Client: How can a binder cover an oily, aromatic patch while accommodating the positive charges around it? My target is the cryptic POLO box 1 domain of the kinase PLK4 from Aedes aegypti.

Target: KKRLDIPPLNTARLLPNRHKTKNAILSIRSSGEVVLEFIKFKTRYKENRVVDVCRISSDGLRFVLYHPDGGKGVPIEEEPPDLPPGGADSIFSYENLPEKHWKKYQYAARFVQMVKAK

Starting minibinder: MSKEVREIAKLFEENPKAGPELMDEFIKDGKLDDDDLDELFDIALEIAKNAKEGKEEMFKILLKVLDLMIGAFLKEEEEEENN

The two are predicted to dock like this:
């Protein structure tokens, strides 16, 4: 794939929001942080659960990734899952974000763009 | 740009308020690949930025396109884990 060629996202002046879709919950927190909660249906639990979370700082320069309950996921709630007690699985800067996470960043950035277009 | 994306974009430009229903029809055909979805998002975003009316409908369209991209991504990850 090509380079991550979109500019860093920025949530300045955007109001908090939360939008549920089939595959994800996308939100902007009161802190300005963008949160993507990725949803999978877990046959074991017979319900949709949040299995991955990424959080991106308001200025778009810090990317944090974690896997709730060791990747078993947690039920969908009003707030994004908290960081695990042991901390985030990965923390990256925008400049050093590994290619495997570029699409996650792009989804967050696109979400911010569409909020700004409202 | 594929023919499908071109047709969808034209419909959104002409009728932003009708967009969500039209999008559901194209999604059911299963003809949009990842590149189509990327392109469609960019076009729909520009339409939403410029719309005098129908901004909420365009937001719903954008959210649906983004959801489809995320869904395809999650399916690809699942397949990679099984290999």
């Amino acid at each position: 794939k090509k380079r991550l060629d979109i500019p860093p996202l920025n949530t300045a002046r955007l109001l908090p929001n939360r939008h549920k879709t089939k595959n994800a919950i996308l939100s902007i927190r009161s802190s300005g942080e963008v949160v993507l909660e990725f949803i999978k249906f877990k046959t074991r639990y017979k319900e949709n659960r949040v299995v991955d979370v990424c959080r991106i700082s308001s200025d778009g320069l810090r990317f944090v990734l974690y896997h709730p309950d060791g990747g078993k996921g947690v039920p969908i709630e009003e707030e994004p899952p908290d960081l695990p007690p042991g901390g985030a699985d990965s923390i990256f800067s925008y400049e050093n974000l590994p290619e495997k996470h570029w699409k996650k960043y792009q989804y967050a950035a696109r979400f911010v763009q569409m909020v700004k277009a409202k | 740009m594929s023919k499908e994306v071109r047709e969808i974009a034209k419909l959104f430009e002409e009728n932003p308020k009708a967009g969500p229903e039209l999008m559901d029809e194209f999604i059911k055909d299963g003809k949009l690949d990842d590149d189509d979805l990327d392109e469609l998002f960019d076009i729909a975003l520009e339409i939403a930025k410029n719309a005098k009316e129908g901004k909420e409908e365009m937001f719903k369209i954008l959210l649906k396109v983004l959801d489809l991209m995320i869904g395809a991504f999650l399916k690809e990850e699942e397949e990679e884990e099984n290999n």

Consultant: The binder's third and fourth helices set hydrophobic side chains against target Y107, F111 and M114, and carboxylates against target K103, K104, R110 and K118. All structures and binding changes here are computed, not measured.

Client: In the first trial, where does K55G/G71A stand relative to the starting binder?

Consultant: Level in predicted binding. Glycine loses binder K55's hydrogen bond to the backbone of target A117, while the new alanine, like the glycine it replaces, only grazes target N23. Neither mutation is kept.

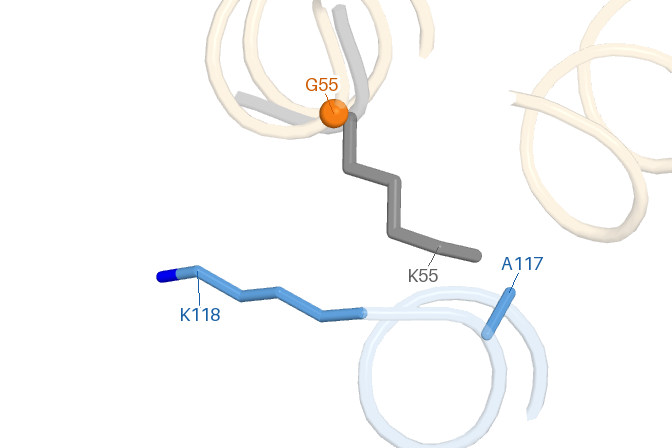
K55G near target A117 and K118, with the old side chain gray, the new one orange and target residues blue. Throughout, dashed lines are the polar contacts of just the one model drawn; the text follows the consensus of the predictions, so the two can differ.

Client: How does F73M affect the favourability of binding?

Consultant: It is predicted to stay about the same. Methionine keeps the ring's contacts with target K103, K104 and Y107 and also reaches target F38, suggesting that a flexible nonpolar chain can substitute here.

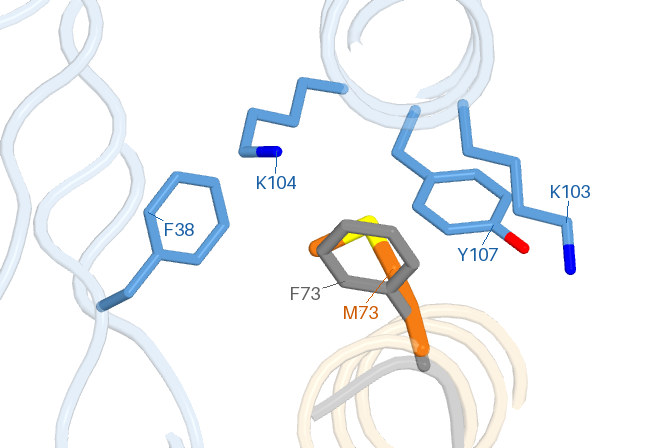
F73M beside target F38, K103, K104 and Y107.

Client: Would the binder hold on more firmly with D34V/L62Y?

Consultant: No, about as firmly, by prediction. Binder position 34 only brushes target K103 either way. Tyrosine loses most of leucine's packing against target M114, but binder L66 picks up that methionine, perhaps compensating.

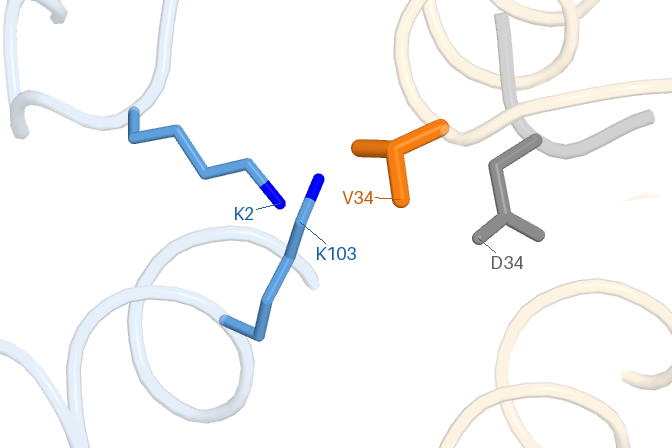
D34V near target K2 and K103.

Client: Where does F73K stand against the best design so far?

Consultant: Computed binding is level. Lysine gives up the ring's packing on target K103 and K104 and scarcely meets target Y107. That packing seems dispensable, although the contacts don't explain why another positive charge is tolerated here.

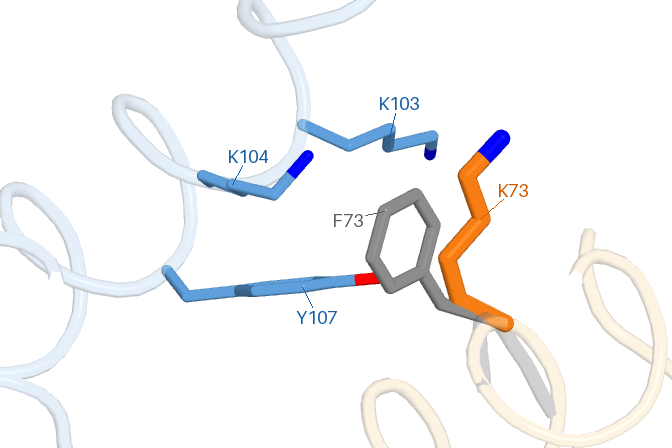
F73K with target K103, K104 and Y107.

Client: Does I70M change how favourable binding is?

Consultant: Hardly at all, as modelled. Isoleucine sits against target N23, A24, F38 and Y107; the longer methionine trades N23 for target L26, keeping this largely nonpolar pocket occupied.

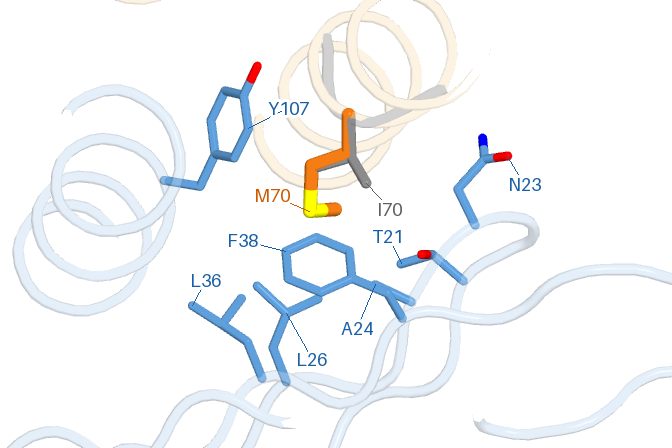
I70M among target N23, A24, L26, F38 and Y107.

Client: Would I70L give a firmer hold?

Consultant: No, the expected hold is similar. Leucine retains target A24, F38 and Y107, while binder L74 takes over the contact with target N23. The pocket apparently accepts several hydrophobic shapes.

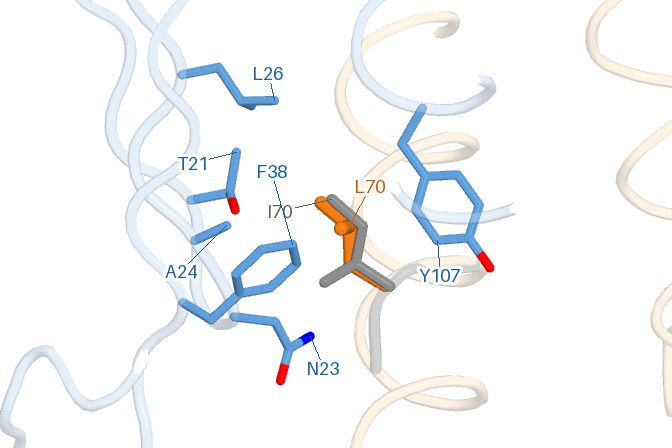
I70L among target N23, A24, L26, F38 and Y107.

Client: Where does F73Y place?

Consultant: Level with the best design so far in predicted binding. Tyrosine preserves the ring's packing and adds a hydrogen bond to target K104. Such a bond may merely replace those both partners make with water.

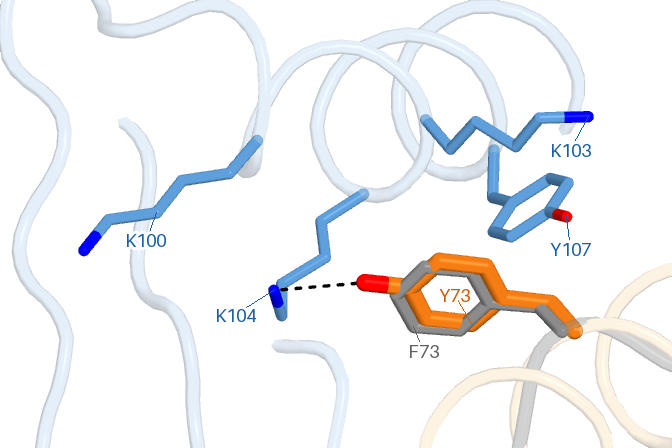
F73Y beside target K100, K103, K104 and Y107.

Client: What does D67G do to the favourability of binding?

Consultant: It is essentially unaffected in the predictions. Aspartate hydrogen-bonds to the target loop of T21, K22 and N23, whereas glycine only skims T21. Possibly the cost of stripping water from the carboxylate offsets those bonds.

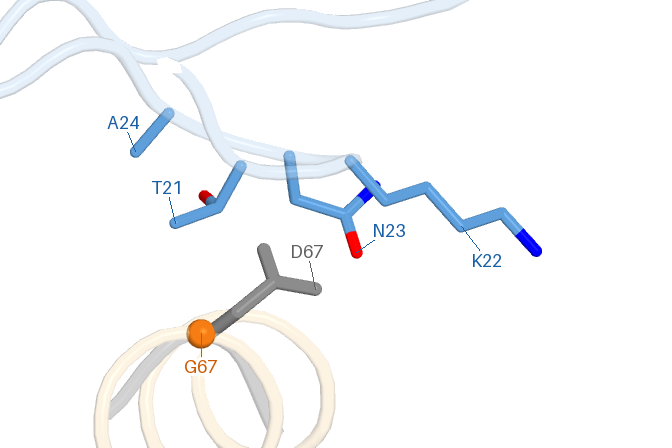
D67G at target T21, K22, N23 and A24.

Client: With L45W/F59E, would the binder grip more firmly?

Consultant: No, less firmly, by prediction. Tryptophan exchanges leucine's contact with target M114 for A117 and hydrogen-bonds to target Q113's backbone. Glutamate loses phenylalanine's packing across target H19, M114, V115 and K118. Putting a charge on that largely oily surface is a plausible cause, but neither mutation appears alone. The starting design stays.

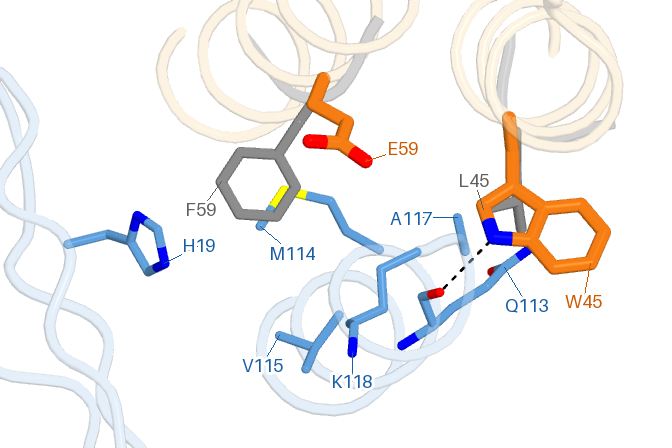
L45W/F59E with target H19, Q113, M114, V115, A117 and K118.

Client: How does E56W compare with the best design so far?

Consultant: It comes out level in modelled binding. A salt bridge to target K118 becomes packing against the same lysine, whose charged tip and hydrocarbon stem can suit either partner.

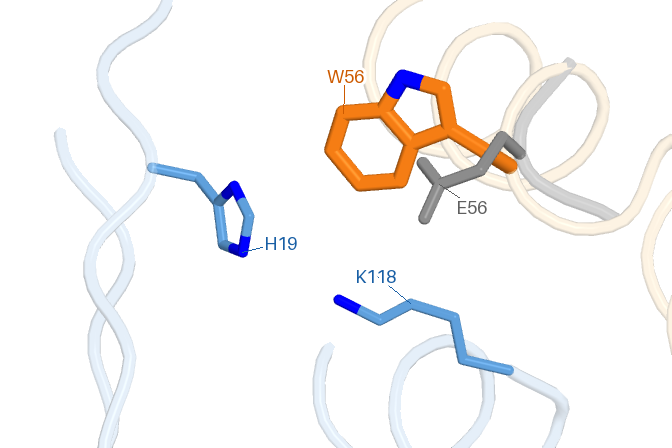
E56W near target H19 and K118.

Client: How is the favourability of binding affected by K60E?

Consultant: It is predicted to go up slightly, and K60E is carried forward. Neither residue at this fourth-helix position steadily touches the target, so contacts don't explain the gain. A more negative binder may suit the positive site from a distance.

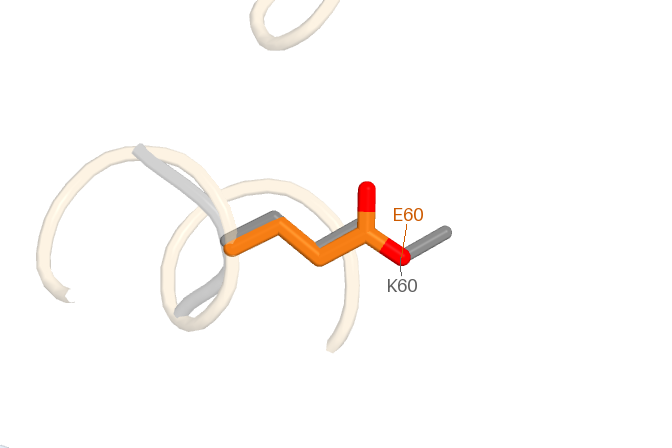
K60E, with no target residue close enough to draw.

Client: Would adding D38F make the hold firmer?

Consultant: No, the computed hold is about the same. In the binder's third helix, a salt bridge to target R110 gives way to packing on target Q106, Y107 and R110. Binder F41 and L45 lose contact with target M114, perhaps cancelling any benefit. Aspartate stays.

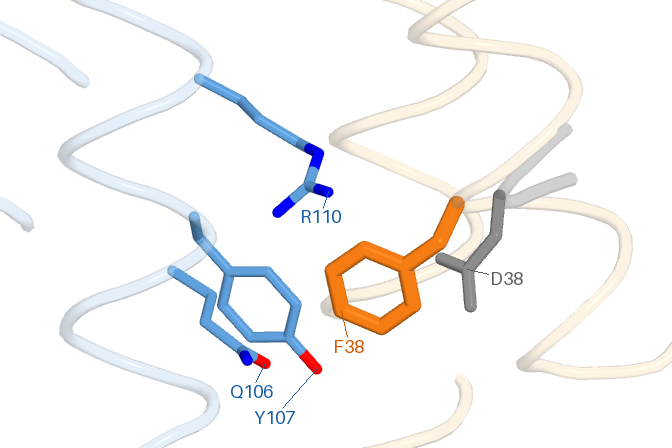
Binder D38F against target Q106, Y107 and R110.

Client: Where does M69N stand?

Consultant: Level again in predicted binding. The shorter, polar asparagine keeps the packing and backbone hydrogen bond with target Y107 but no longer reaches target R110, which binder L66 now contacts.

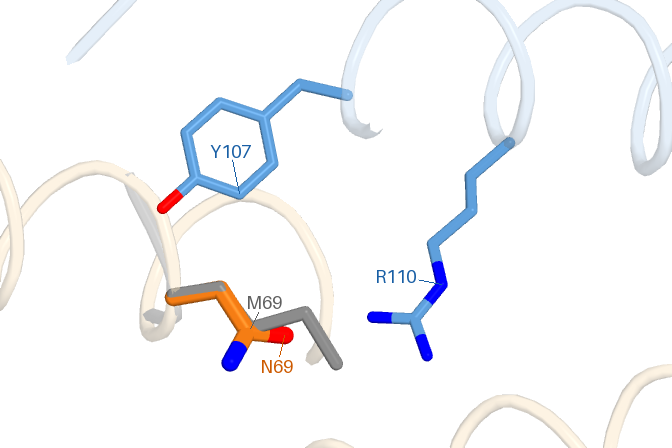
M69N beside target Y107 and R110.

Client: What happens to the favourability of binding with I61V?

Consultant: It goes up in the predictions, so I61V joins K60E. Neither isoleucine nor valine makes lasting target contact here, leaving the gain unexplained. Removing one carbon might alter how the fourth helix settles within the binder.

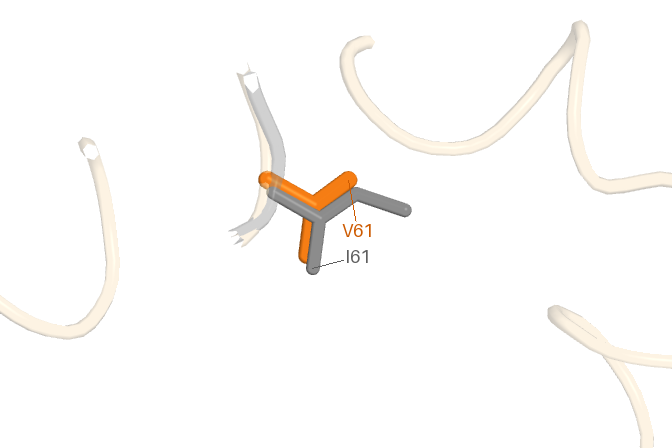
I61V, with no target residue near enough to show.

Client: Would that binder hold more firmly with D38F/L74M?

Consultant: Yes, slightly more firmly, as modelled, and both are kept. Binder F38 again trades the salt bridge for packing on target Q106, Y107 and R110, and binder D34 pairs with target K103. Methionine, like leucine, lies against target F38 and K40. D38F alone is neutral before I61V is present, and L74M never appears alone, so the credit cannot be assigned.

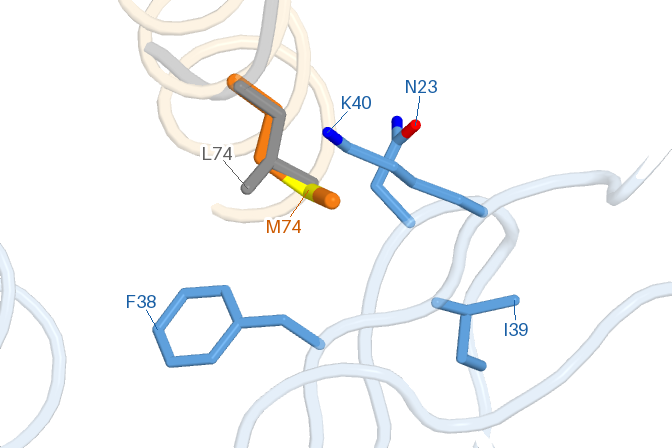
L74M near target N23, F38, I39 and K40.

Client: Which design is best overall?

Consultant: The one carrying D38F/K60E/I61V/L74M. It is predicted to bind far better than the start, with a confidently modelled interface.

Final sequence: MSKEVREIAKLFEENPKAGPELMDEFIKDGKLDDDDLFELFDIALEIAKNAKEGKEEMFEVLLKVLDLMIGAFMKEEEEEENN

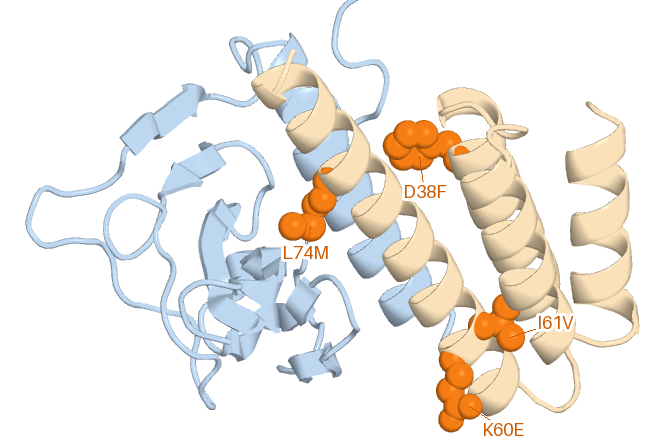
The final complex, with the target pale blue, the binder pale orange and the D38F/K60E/I61V/L74M side chains as orange spheres.

Client: What does this target want from a binder?

Consultant: The predictions favor a hydrophobic centre: binder F41, L45, F59 and L63 around target M114, binder L66 against target Y107 and F111, and isoleucine, leucine or methionine at binder position 70. At the edge, binder D34, D42 and E76 supply carboxylates for target K103 and R110, while binder F38 and M74 provide packing. Away from direct contact, the predictions favor valine at binder position 61 and, slightly, glutamate at 60.

Binder positions 56, 67, 69 and 73 tolerate quite different side chains, so an extra contact there need not improve predicted binding. The change to avoid is added bulk at binder position 45 combined with a charge replacing the ring at 59, which strips packing from target M114.